# Nanobody mutants against a DsrE/DsrF-like protein

The target is a DsrE/DsrF-like family protein from Methylacidimicrobium.

Target sequence: MPGPPSPKQICLLLTVDRRSERFASFLQALEERRKQGDLVYLYCLDEGIREIDSFIPQAGPQLRLFGCAYAAMRRSLPRNPEVLYGGLGLLADLISGTDELLAF

Starting nanobody, numbered sequentially rather than by an antibody scheme: EVQLVESGGGVVQPGGSLRLSCAASGFTFRRSFMSWVRQAPGKGPEWVSAIFGGVGTIYYADSVKGRFTISRDNSKNTLYLQMNSLRPEDTALYYCAKDATGGVDLAKLISSQGTLVTVSS

Predicted structure:
């Protein structure tokens, strides 16, 4: 019999804003992982960068916030101190440092 | 259990250098995102620098860019901070931390005694 699953480190990629049907799927996945006690590294890029500020109140031991610097710059969005911004190198580090990757 | 032990602090004159070390155990160090955090007397914690596993992406707070260099040795489970051109305002207790970024509640992520750096003439 397998024992209960151990908490995991999960990378969630968010590429869409709240108007997309995939945003609802993203929110469901985030909530499920939070209930499981997983540590979530949220990387927002493309249109997803527009939503990153809405998650700042949830940032903490179980949720770390990262953003695509190019996506933010292209959209003239301010950089937030609660968010670490980077590019493909940061994404590669997040993927290699986590147990699972889910994209939305 | 995560265990982090800092060392290398001391008293140094302005313009001097120090190298801090952080010995880590109880987790998979080579995959982990590691940070330095400092707390000056009477102030809240301030995030200083971070280094990721893998490709090894590095970040610095603006206040230390060009003067401090973060590095890691995964074979020794050790995180380093080389501090050059030290200034009196760098005086603080220095802590290493797992998974710390700017803007999160850094106090809840500090789990060690730290190492004291005093910069004074």

Every structure and effect below comes from comparing computer predictions, and none is measured.

## Mutant 1: G53->I

The starting nanobody is our first template, meaning the best design so far. The mutation is G53->I, at a glycine that only grazes target D93.

The prediction flags a possible loss of affinity. No reliable pose emerges, so contacts cannot explain it, though a branched side chain may simply lack room here. We keep G53.

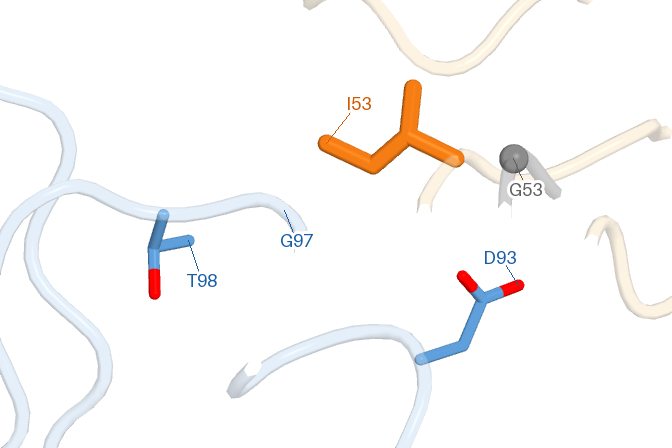
G53->I near target D93, G97 and T98, with the old residue in gray, the new in orange and the target's residues in blue. Only one of the repeated predictions is pictured each time, with dashes for its possible hydrogen bonds; only those that persist from model to model count as bonds in the text.

## Mutant 2: T57->S

Binder T57 hydrogen-bonds to target D93 through both backbone and side chain. T57->S removes its methyl group.

This binder is predicted to engage the target about as tightly as the template does. Serine keeps the bonds to target D93 and adds one to the backbone of target G89, while contacts elsewhere come and go. The shared hydroxyl is probably what matters. The template retains T57.

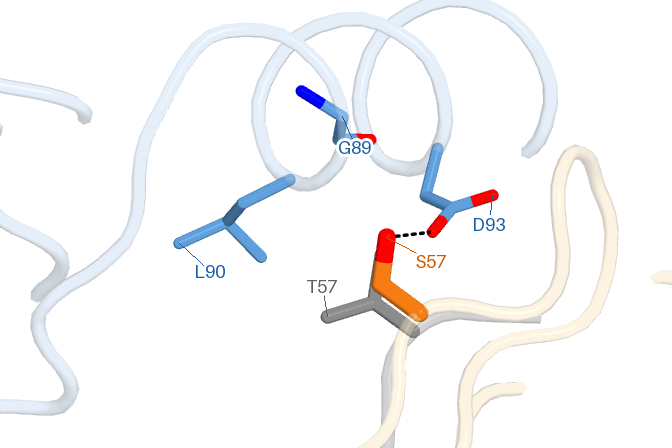
T57->S beside target G89, L90 and D93.

## Mutant 3: F33->L

F33->L replaces a binder ring that lies in faint contact with target Y41, F66 and L84.

For this mutation, predicted binding is higher. Leucine only brushes target Y41, but binder T101 and V104 now rest against target R64, while binder F52 loses target L84. A smaller residue may let the neighbouring loop settle closer. L33 enters the template.

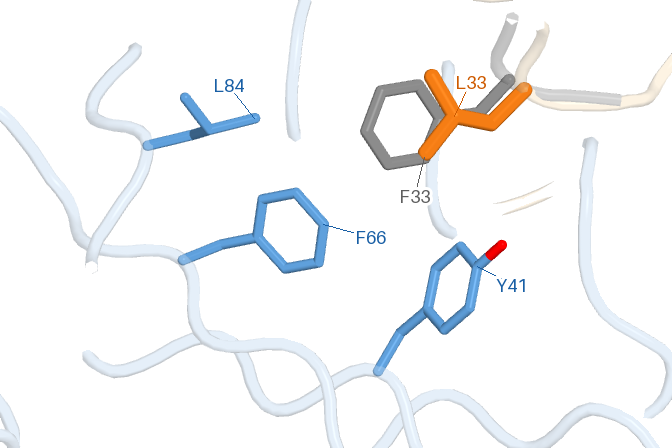
F33->L facing target Y41, F66 and L84.

## Mutant 4: G56->D and G103->Q

Here two binder glycines receive side chains. The backbone of G56 hydrogen-bonds to target D93, and G103 skims target A59 and E82.

Modelled binding is greatly diminished, and no dependable pose is found. Aspartate may repel target D93, or either position may need glycine's flexibility, but we cannot separate the mutations. Neither is kept.

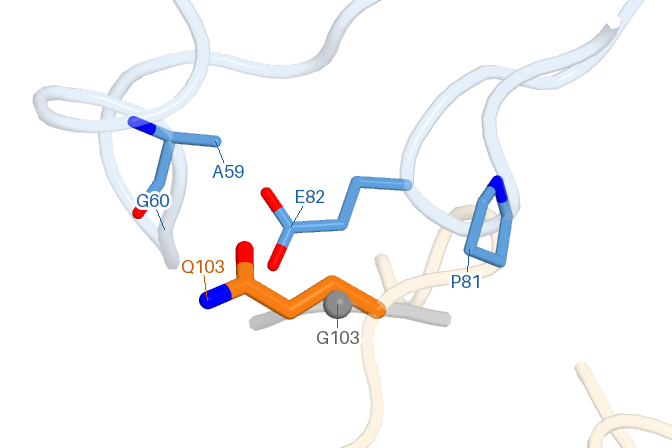
G103->Q near target A59, G60, P81 and E82.

## Mutant 5: V55->K

Binder V55 also bonds to target D93 through its backbone. V55->K puts a long, positive side chain there.

Here the mutation sharply lowers predicted binding, leaving the binder's placement uncertain. A nearby acid does not guarantee lysine a salt bridge, and compact valine may better support the loop shape that presents the backbone. V55 stays.

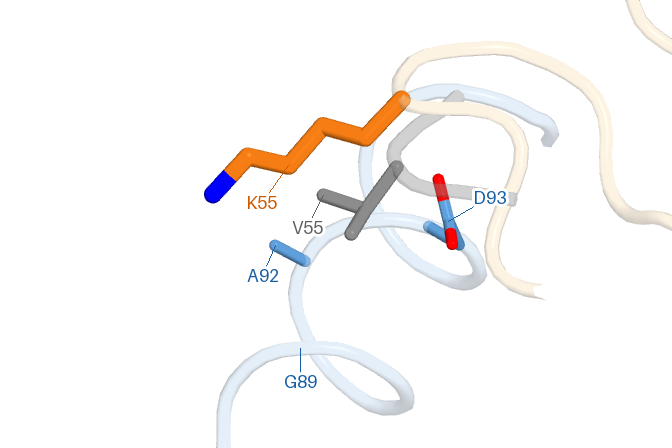
V55->K alongside target G89, A92 and D93.

## Mutant 6: D99->G and L109->A

Both mutations trim binder side chains. D99 lies against target L39, hydrogen-bonds to target Y41 and uses its backbone to bond with target R64. Binder L109 scarcely reaches that arginine.

The calculation flags a possible large drop in affinity. It gives no trustworthy complex. Losing the bond to target Y41 is a plausible cause, although L109->A may contribute. The template is unchanged.

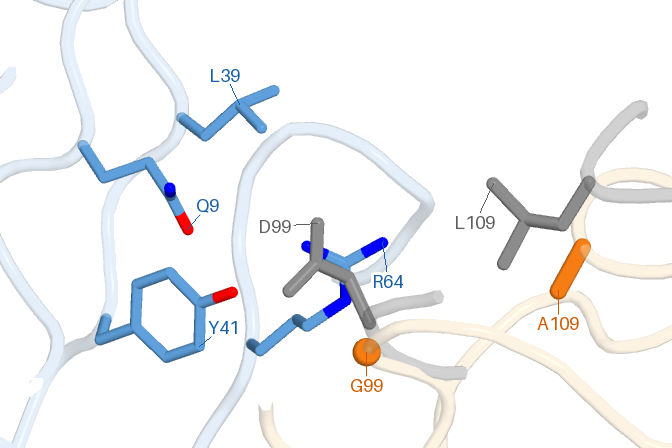
Binder D99->G and L109->A with target Q9, L39, Y41 and R64.

## Mutant 7: Y59->L

Binder Y59 sits against target L84 and Y85 and hydrogen-bonds to the latter's backbone. Y59->L substitutes an aliphatic side chain.

The binder bearing leucine is expected to hold the target far less tightly than the template does. Its pose is unresolved. Leucine lacks both ring and hydroxyl, and may be too short to cover this patch. We keep Y59.

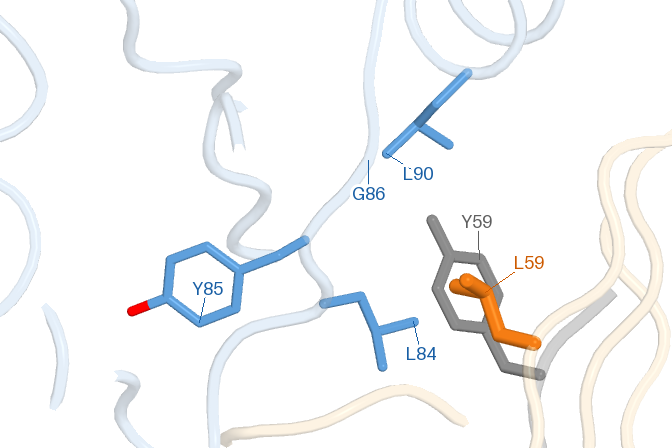
Y59->L next to target L84, Y85, G86 and L90.

## Mutant 8: G102->N

G102->N adds a polar side chain where the binder makes only glancing contact with target E82.

With asparagine, computed binding is higher. It hydrogen-bonds to the backbone of target P81, and this added link to a target loop probably accounts for the gain. N102 joins L33 in the template.

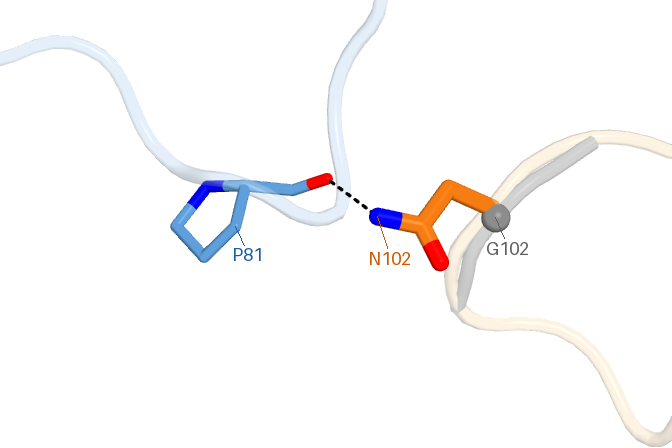
G102->N beside target P81.

## Mutant 9: D99->S

Here we examine D99->S alone. The binder's aspartate contacts target L39 and forms hydrogen bonds with target Y41 and R64.

Predicted binding is severely weakened, with no convincing pose. Serine can form hydrogen bonds too, so aspartate's reach or charge is probably needed against these target strands. Binder D99 stays.

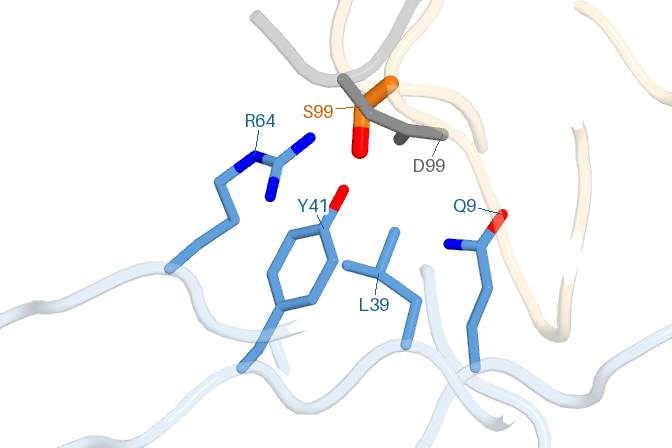
Binder D99->S, overlaid on the template's pose, with target Q9, L39, Y41 and R64.

## Mutant 10: R31->Q and V55->H

Binder R31 hydrogen-bonds to the backbone of target S96 and T98 and forms a salt bridge with the target's D99. The backbone of binder V55 bonds to target D93.

Here R31->Q with V55->H lowers modelled binding steeply. The binder cannot be placed reliably. Glutamine gives up the charge and histidine may disturb its loop, so either could be responsible. Both are dropped.

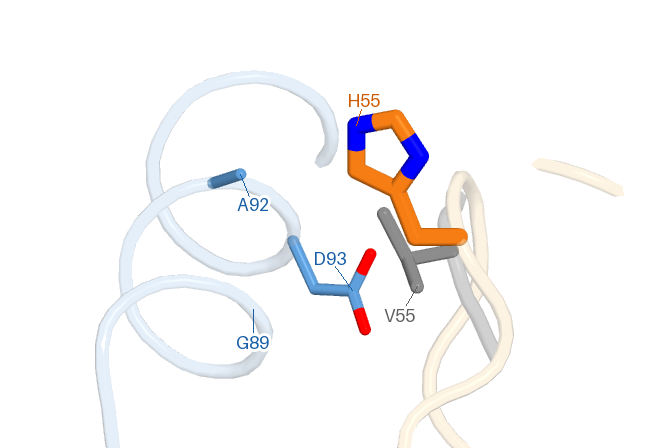
V55->H near target G89, A92 and D93.

## Mutant 11: G56->D and D99->R

G56->D adds an acid where the binder's backbone meets target D93. D99->R reverses the charge of the binder residue touching target L39, Y41 and R64.

The pair is flagged for a large predicted loss of affinity. There is no credible pose to inspect, but each mutation may bring like charges together, at target D93 and R64 respectively. The template stands.

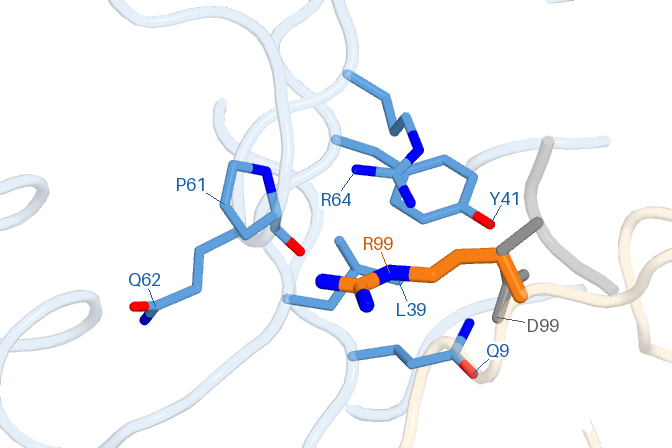
Binder D99->R, superposed on the template's pose, among target Q9, L39, Y41, P61, Q62 and R64.

## Mutant 12: R31->K and T57->S

Both mutations stay within a chemical class. Binder R31 engages target S96, T98 and D99, while binder T57 bonds to target D93.

This binder is predicted to grip the target much more weakly than the template does. Serine preserves the bonds to target D93, but lysine merely brushes target S96 and G97, without arginine's hydrogen bonds or salt bridge. Since T57->S was about neutral on an earlier template, R31->K is the likelier cause, suggesting that charge alone cannot replace arginine's branched head. Neither is adopted.

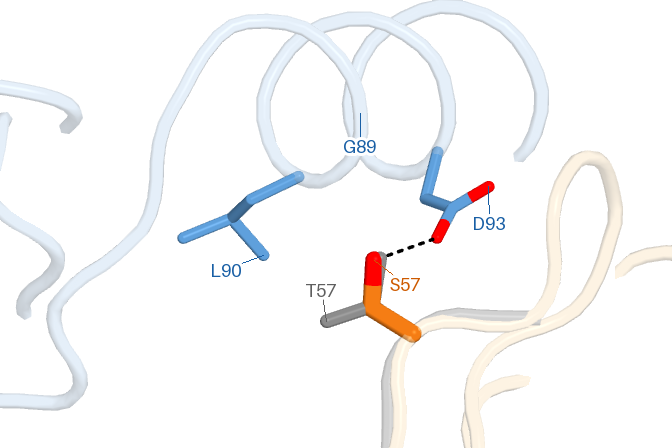
T57->S with target G89, L90 and D93.

## Mutant 13: R31->Y and F52->K

R31->Y changes the binder's contact with target S96, T98 and D99. F52->K replaces a binder ring nestled among target F66, L90, D93 and L94.

For this pair, computed binding is far lower, and the pose is undetermined. Burying lysine in a mostly hydrophobic patch is probably costly, and tyrosine cannot form a salt bridge, but their shares are unknown. Both are discarded.

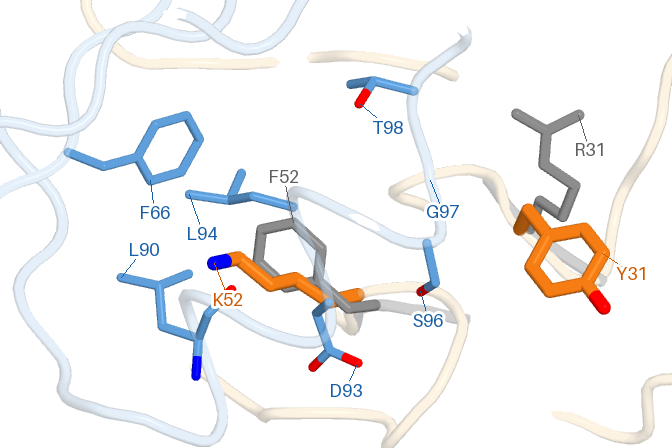
R31->Y and F52->K, laid onto the template's pose, with target F66, L90, D93, L94, S96, G97 and T98.

## Mutant 14: R31->N and L109->Y

Here R31->N shortens the binder residue that reaches target S96, T98 and D99, while L109->Y enlarges one that hardly meets target R64.

Expected binding is much reduced. No clear pose results. Asparagine may fall short of arginine's partners, though crowding by tyrosine is also possible. We carry neither forward.

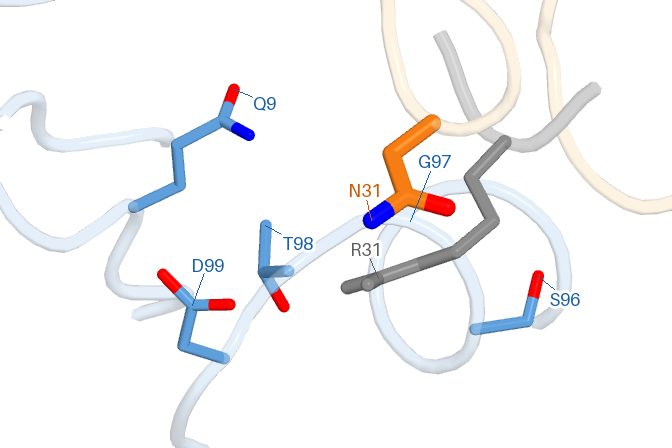
R31->N near target Q9, S96, G97, T98 and D99.

## Mutant 15: F52->Y

F52->Y adds a hydroxyl to the binder ring that contacts target F66, L90, D93 and L94.

Here the mutation strongly lowers predicted binding, and the complex has no well-defined arrangement. This patch between helix and strand may offer the hydroxyl neither space nor a bonding partner. F52 remains.

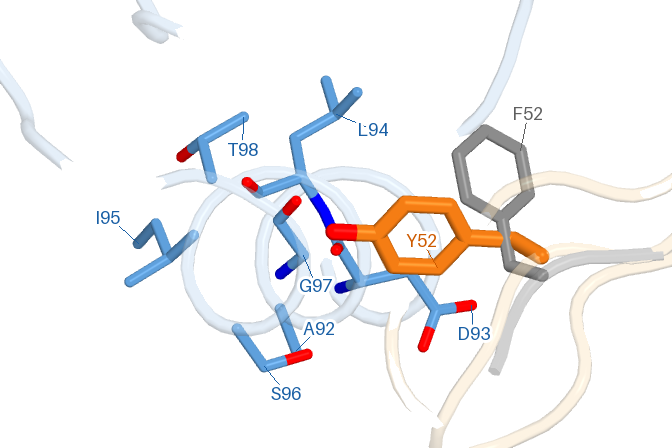
F52->Y, overlaid on the template's pose, with target residues A92 through T98.

## Mutant 16: T101->H

Binder T101 leans on target R64 and L84. T101->H puts a ring in its place.

The prediction flags a possible major loss of affinity. Histidine touches the same residues, but binder R31 loses its bond to target T98, binder F52 leaves target L94, and binder D99 leaves target L39. The extra bulk may shift the whole binder. We keep T101.

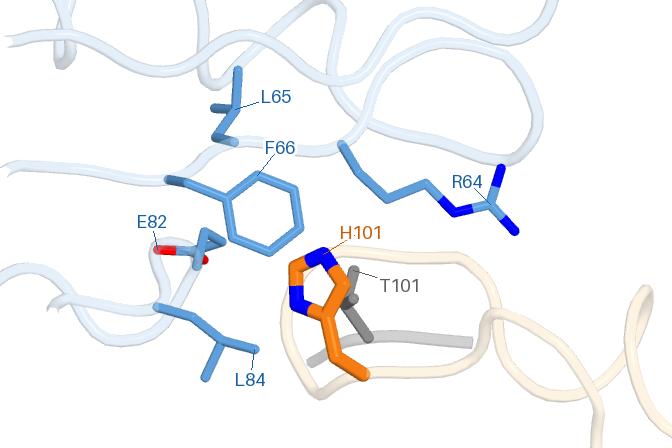
T101->H among target R64, L65, F66, E82 and L84.

## Mutant 17: Y59->F and N102->K

Y59->F removes the hydroxyl from a binder residue that covers target L84 and Y85 and bonds to the latter's backbone. N102->K lengthens the binder residue bonded to target P81.

The binder bearing both is predicted to engage the target more tightly than the template does. Phenylalanine loses the hydrogen bond but extends its packing to target L90. Lysine keeps the bond to target P81 and lies along target E82 and L84. Binder T57 also gains a bond to the backbone of target G89. Broader packing may explain the gain, though neither mutation is tested alone. Both enter the template.

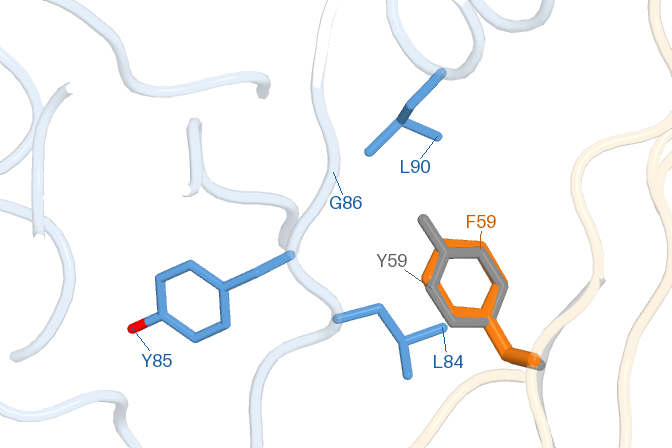
Y59->F beside target L84, Y85, G86 and L90.

## The final design and what the target favors

Mutant 17 is the best overall. It differs from the start by F33->L, Y59->F and G102->K, and its predicted binding is far stronger, with a confidently modelled interface.

Final sequence: EVQLVESGGGVVQPGGSLRLSCAASGFTFRRSLMSWVRQAPGKGPEWVSAIFGGVGTIFYADSVKGRFTISRDNSKNTLYLQMNSLRPEDTALYYCAKDATKGVDLAKLISSQGTLVTVSS

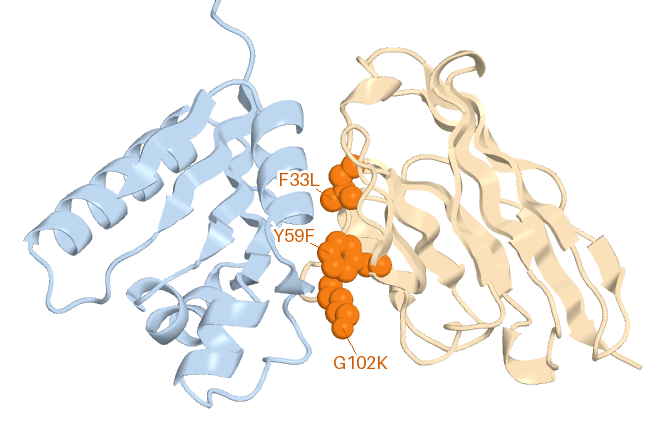
The final complex, with the target pale blue, the binder pale orange and side chains that differ from the start as orange spheres.

The predictions favor aromatic rings over the target's hydrophobic surface: binder F52 on target F66, L90 and L94, and binder F59 on target L84, Y85 and L90. Tyrosine is tolerated at binder position 59 but not at 52, and leucine is preferred to phenylalanine at 33.

Around these rings, they favor specific polar contacts. Binder R31 bonds to the backbone of target S96 and T98, although its salt bridge is absent from the final model. The backbone of binder V55, G56 and T57, with a small hydroxyl side chain at 57, holds target D93. Binder D99 engages target Y41 and R64, compact T101 fits against target R64, F66 and L84, and a hydrogen-bond donor at binder position 102 reaches target P81.

The predictions argue against replacing binder R31 or D99, adding bulk or charge at binder positions 53, 55 and 56, putting polar groups at 52, removing the ring at 59, or enlarging 101. For positions 31 and 56, that advice rests only on paired mutations.